# Exploring a nanobody interface on a BPSL0067 family protein

The surface this nanobody covers combines short stretches of strand with several loops, where leucine, proline and aromatic side chains mingle with lysine, arginine and asparagine. It belongs to a BPSL0067 family protein from Pseudoduganella aquatica, and the sequence here may be one domain of it.

Target sequence: MPYTYSKVDDLQKTDMVGSHQCVALVQVYAGAPSTLAWRKGDDVVGNAAIKKGTAIATFIDAKYPNRSTGNHAAFYLKDGVGGIYIMDQWKTKPGGKVSSRFIPRLGKHKKGRFIRPSNNADAYSIIE

Starting nanobody: EVQLVESGGGLVQAGGSLRLSCVASGITVEDALLAWYRQPPGNERDWVATIFGRKTFYADSVKGRFTVSRDNAKNTLYLQMNSLEPEDTATYYCWDMDRQIWGQGTLVTVSS

Every structure and binding effect described here comes from computation, and none from laboratory measurement. Numbering runs sequentially along each chain, without an antibody numbering scheme.

The binder's three variable loops, CDR1 to CDR3, all touch the target, as does its framework. Each variant is built on the running best and compared with it, beginning with the starting nanobody.

## L33Y and K55M

What happens with tyrosine in CDR1 and methionine in CDR2?

Prediction: The pair is very harmful. The binder's Leu33 originally rests against the target's Leu106 and Asn119, while its Lys55 hydrogen-bonds to the Leu106 backbone. The variant has no reliable binding pose. Added bulk or the lost amine could be responsible, and both swaps are dropped.

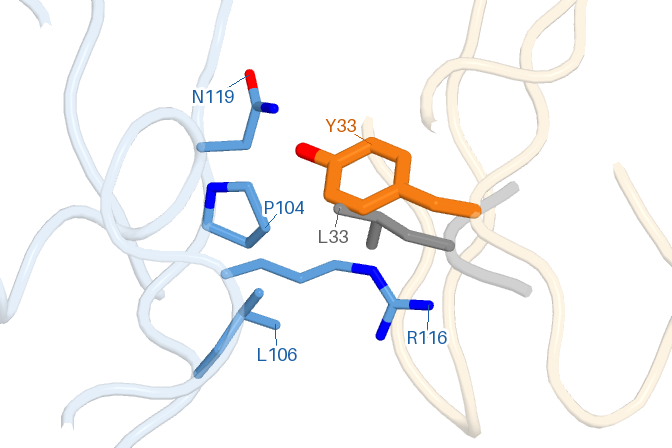
L33Y near the target's Leu106 and Asn119, with the old side chain in gray, the new one in orange and target residues in blue. The close-ups each come from a single predicted structure, whose polar contacts are dashed; the description keeps to bonds found in a majority of the models.

## M97Q

How does a polar amide fare in CDR3?

Prediction: Affinity decreases. Like methionine, Gln97 lies against the target's Asn119, and it adds a hydrogen bond there. The binder's Trp95 also gains contact with the target's Trp90. These gains don't explain the decline, though stripping water from an amide may cost more than the bond repays. Met97 stays.

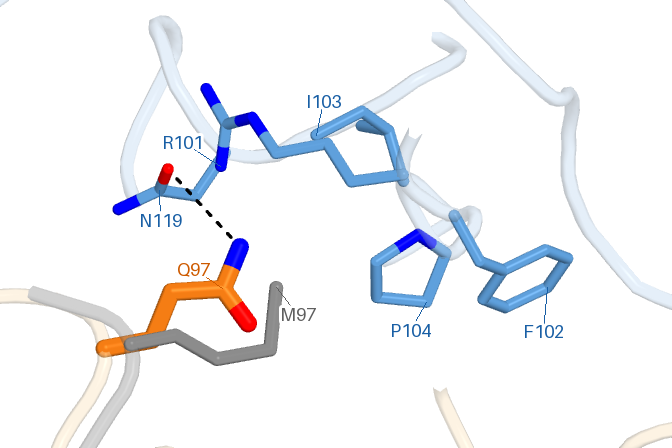
M97Q with the target's Arg101, Ile103 and Asn119.

## F57H

Can histidine stand in for this CDR2 phenylalanine?

Prediction: Affinity decreases sharply. The binder's Phe57 covers the target's Gly82, Pro104 and Leu106, but with histidine the model finds no convincing arrangement. A smaller, more polar ring probably suits this greasy patch poorly.

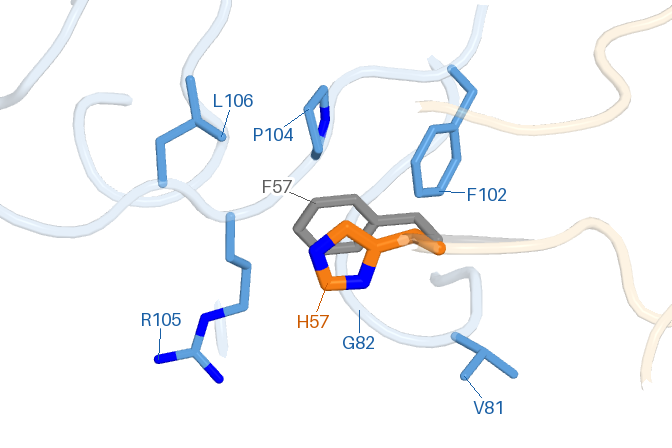
F57H, overlaid on the earlier design's pose, near the target's Gly82, Pro104 and Leu106.

## F52W

What does a larger ring do at position 52 of CDR2?

Prediction: The swap is strongly harmful. The binder's Phe52 nestles against the target's Leu106, Ile115 and Arg116, whereas the tryptophan variant cannot be placed with confidence. The fused ring may be too wide for this spot.

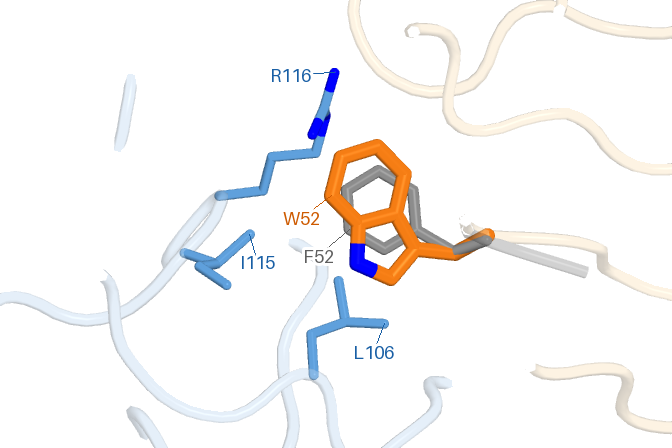
F52W beside the target's Leu106, Ile115 and Arg116.

## K55Y

How does tyrosine compare with the binder's Lys55?

Prediction: Affinity decreases greatly. Lysine reaches the backbone of the target's Leu106, while tyrosine leaves the pose uncertain. Its hydroxyl can donate a hydrogen bond, but a rigid, neutral ring is probably a poor substitute for a flexible, charged chain.

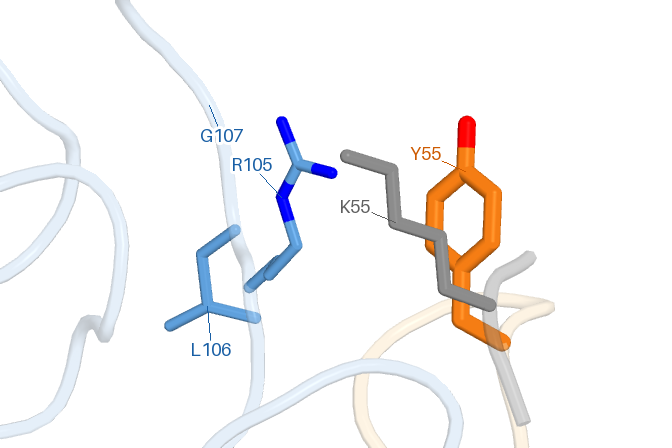
K55Y near the target's Arg105, Leu106 and Gly107.

## D31E and F57V

What follows from lengthening a CDR1 acid while shrinking a CDR2 side chain?

Prediction: Together they are very harmful. The binder's Asp31 makes a backbone hydrogen bond with the target's Arg116, and its Phe57 spans Gly82, Pro104 and Leu106. No dependable complex emerges after the swaps. Valine would cover less of that patch, but its effect cannot be separated from the glutamate's.

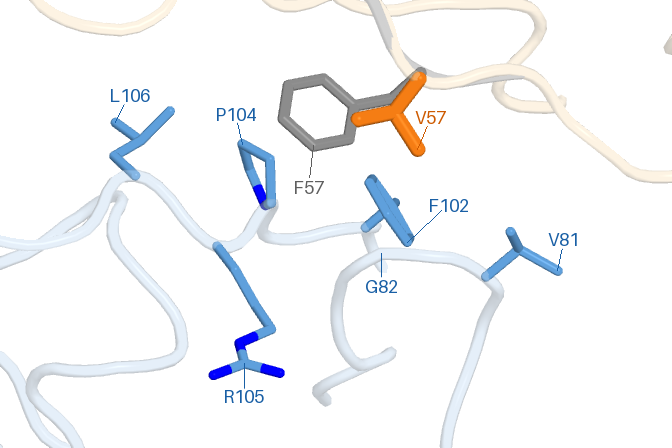
F57V, overlaid on the earlier design's pose, with the target's Gly82, Pro104 and Leu106.

## K55G

What if position 55 has no side chain?

Prediction: A large decrease in affinity follows, and the binding pose is unresolved. Glycine removes the amine available to bond with the backbone of the target's Leu106, and it may also loosen CDR2.

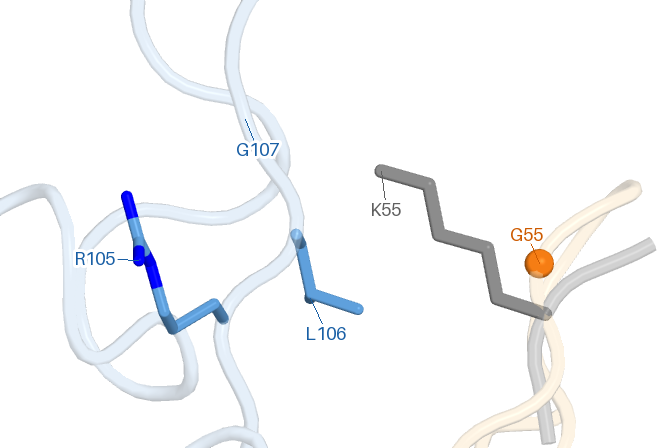
K55G beside the target's Arg105, Leu106 and Gly107.

## K55H

Could histidine take over the role of the binder's Lys55?

Prediction: This swap is severely harmful. Lysine's link to the target's Leu106 backbone gives way to a model with no trustworthy interface. Histidine is shorter and mostly uncharged at neutral pH, suggesting that reach, charge or both matter.

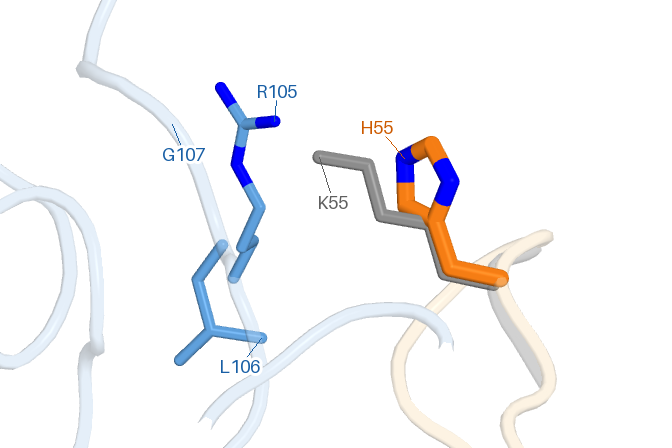
K55H with the target's Arg105, Leu106 and Gly107.

## M97N

What about a shorter amide in CDR3?

Prediction: Affinity decreases steeply. The binder's Met97 leans on the target's Asn119, but the asparagine variant never settles into a credible pose. Together with the glutamine result, this suggests a preference for a long, nonpolar side chain. The starting nanobody remains the running best.

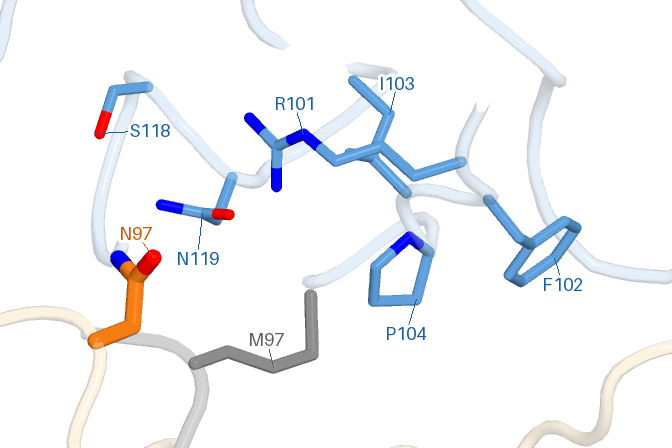
M97N near the target's Ile103, Ser118 and Asn119.

## F57W

How does tryptophan fare at position 57?

Prediction: Affinity increases. The binder's Trp57 keeps phenylalanine's contacts with the target's Gly82, Pro104 and Leu106, extends to Phe102, and hydrogen-bonds to the Gly82 backbone. A broad ring carrying an NH donor seems well matched to a nonpolar patch with an accessible carbonyl.

Elsewhere, the binder's Trp95 meets the target's Trp90, while its Leu33 and Lys55 both lose their contacts with Leu106. This variant becomes the running best.

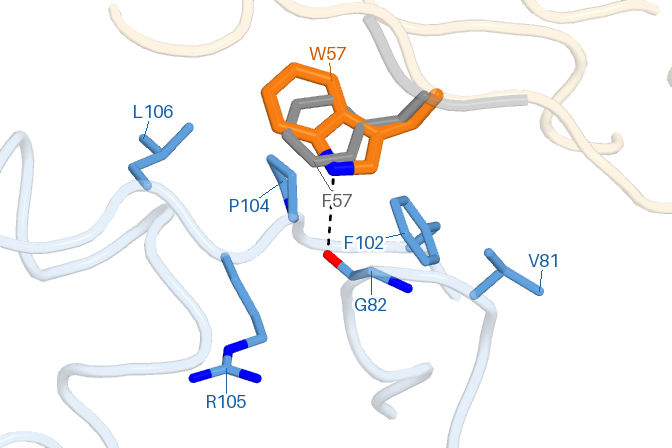
F57W with the target's Gly82, Phe102, Pro104 and Leu106.

## G53Y and K55R

What do tyrosine and arginine bring to CDR2 together?

Prediction: The combination is helpful. Position 53 makes no lasting target contact as either glycine or tyrosine. Where Lys55 had lost its partner, the binder's Arg55 hydrogen-bonds to the backbone of the target's Arg105. The binder's Met97 also gains a backbone hydrogen bond with Asn119.

Arginine's long reach and multiple donors offer a plausible explanation, but tyrosine could be shaping the loop, so neither gets sole credit. Both enter the running best.

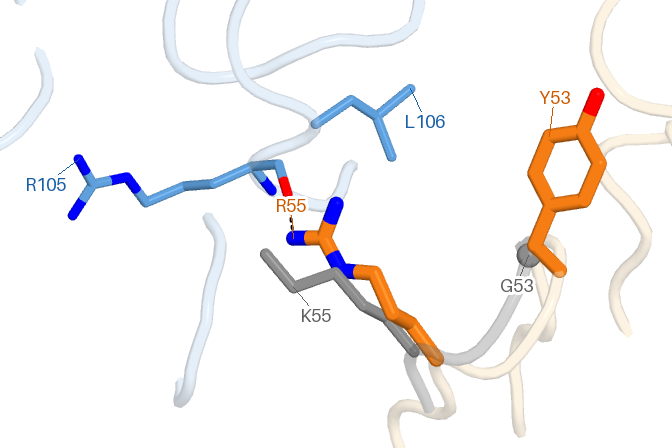
G53Y and K55R near the target's Arg105 and Leu106.

## L33W and F52E

How does the interface respond to a ring in CDR1 and an acid in CDR2?

Prediction: Affinity decreases dramatically, leaving no well-supported pose. In the running best, the binder's Leu33 touches the target's Asn119 and its Phe52 contacts Leu106, Ile115 and Arg116. Glutamate might pair with Arg116, but would put a charge beside two hydrophobic residues. Tryptophan may cause crowding, so the blame is unresolved.

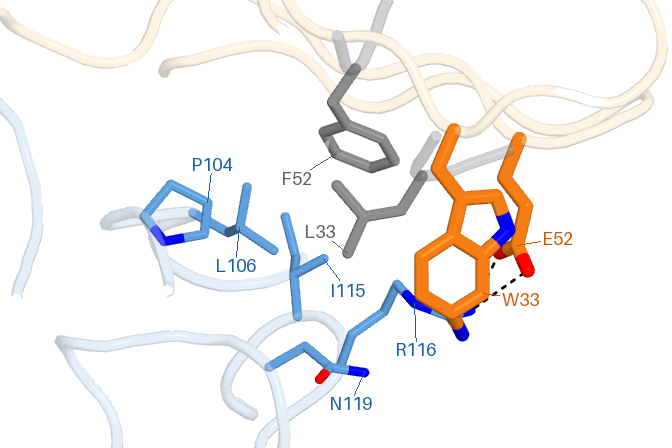
L33W and F52E with the target's Leu106, Ile115, Arg116 and Asn119.

## L33N

What happens when the binder's Leu33 becomes polar at a similar size?

Prediction: The change is highly harmful. Leucine sits against the target's Asn119, and asparagine yields no clear docking arrangement. Although two amides could hydrogen-bond, this position appears to need nonpolar packing.

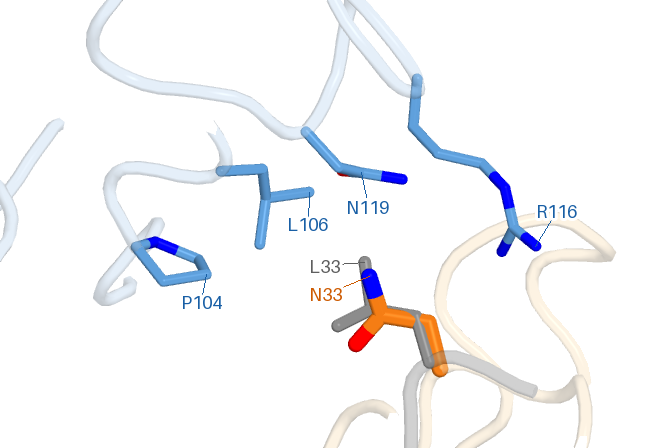
L33N, overlaid on the earlier design's pose, near the target's Leu106, Arg116 and Asn119.

## R55I

How does a branched hydrophobe compare with the binder's Arg55?

Prediction: Affinity decreases. Arginine bonds to the backbone of the target's Arg105, whereas isoleucine has no side-chain donor and makes no persistent contact. This supports a contribution from arginine itself, which is retained.

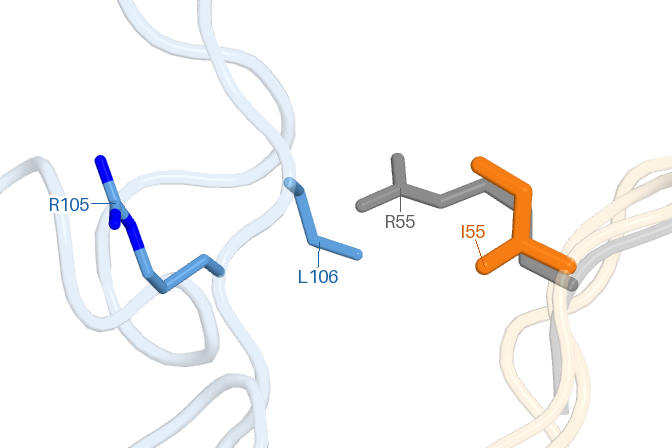
R55I beside the target's Arg105 and Leu106.

## Q100D

What does a short acid do in place of this CDR3 amide?

Prediction: Aspartate is helpful. Like glutamine, the binder's Asp100 hydrogen-bonds to the target's Trp90 and Thr92 and lies against Trp90. Elsewhere, the binder's Glu44 stops packing against the target's Gln12. The contacts don't account for the gain, though a charged, less flexible acceptor may form better bonds. Asp100 joins the running best.

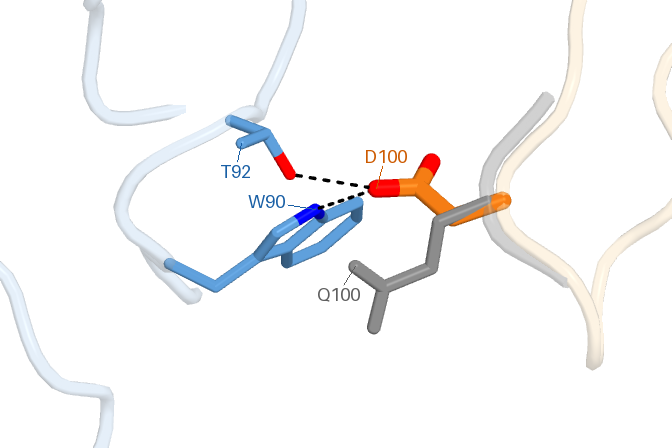
Q100D with the target's Trp90 and Thr92.

## F52Y

Does adding a hydroxyl to the binder's Phe52 matter?

Prediction: The swap is harmless, with affinity about unchanged. Tyrosine keeps the contacts with the target's Leu106, Ile115 and Arg116, and the binder's Leu33 now touches Arg116 too. The shared six-membered ring seems to supply the fit. With no clear gain, Phe52 stays.

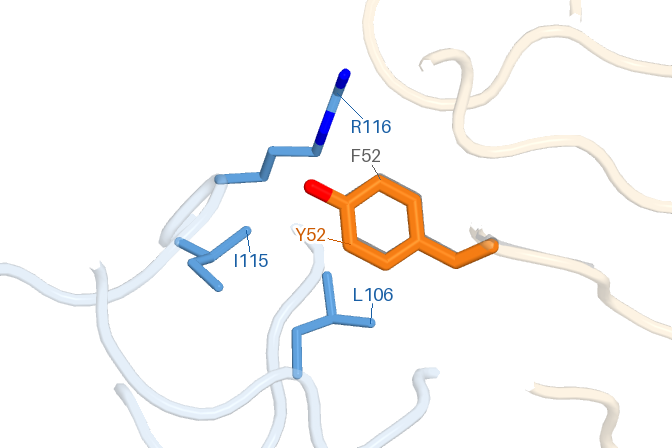
F52Y beside the target's Leu106, Ile115 and Arg116.

## F52L and D100E

What comes of leucine in CDR2 and a longer acid in CDR3?

Prediction: Affinity decreases. The binder's Leu52 keeps the target's Leu106 but loses Ile115 and Arg116, while its Glu100 preserves aspartate's contacts with Trp90 and Thr92. The binder's Glu44 regains Gln12, but its Arg45 and Asp98 stop packing against Pro94 and Arg116, respectively. Losing the ring is a plausible cause, though the swaps aren't separated. Neither is kept.

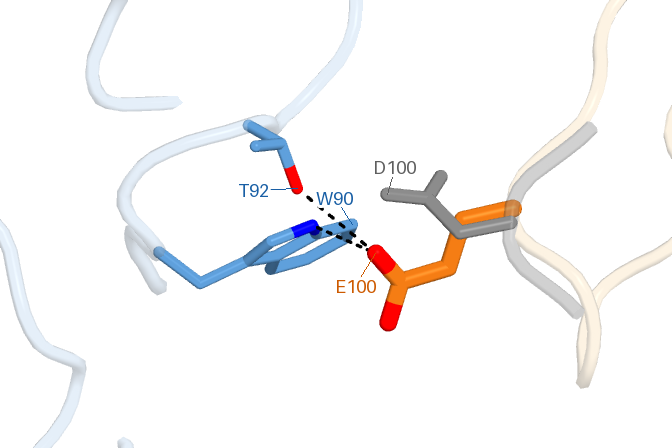
D100E near the target's Trp90 and Thr92.

## The overall best design

The best design carries G53Y, K55R, F57W and Q100D. Its predicted affinity is far higher than the starting nanobody's, and its interface is modelled with confidence.

Final nanobody: EVQLVESGGGLVQAGGSLRLSCVASGITVEDALLAWYRQPPGNERDWVATIFYRRTWYADSVKGRFTVSRDNAKNTLYLQMNSLEPEDTATYYCWDMDRDIWGQGTLVTVSS

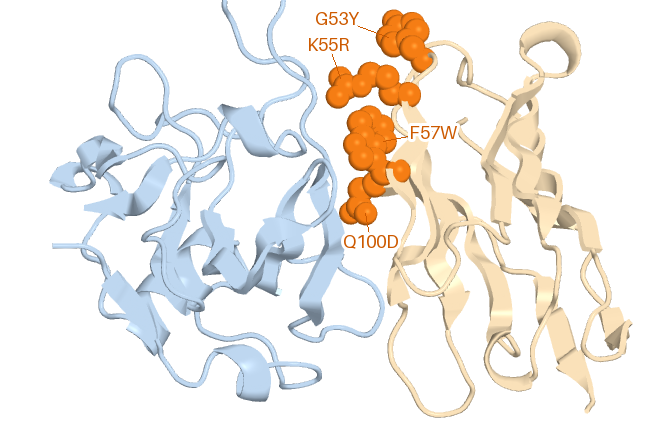
The final complex, with the target in pale blue, the binder in pale orange and the changed side chains as orange spheres.

## What this target wants from a binder

In CDR2, the predictions favor tryptophan at binder position 57, covering the target's Gly82, Phe102, Pro104 and Leu106, and phenylalanine or tyrosine at 52, against Leu106, Ile115 and Arg116. Position 55 appears to need a long, positive donor, with arginine reaching the target's backbone. The value of Tyr53 alone is unknown.

They also favor nonpolar Leu33 and Met97 beside the target's Asn119, and aspartate at 100 facing Trp90 and Thr92. Other contacts are modelled but untested by swaps: the binder's Asp98 forms a salt bridge with the target's Arg116, its Trp47 meets Tyr85 and Phe102, its Trp95 meets Trp90 and Arg101, and its Trp102 meets Pro94.

The predictions argue against asparagine at 33, amides at 97, histidine at 57, tryptophan at 52, and the neutral replacements tried at 55. Large rings at 33, valine at 57, and leucine or glutamate at 52 also look risky, although each was tried only alongside another swap.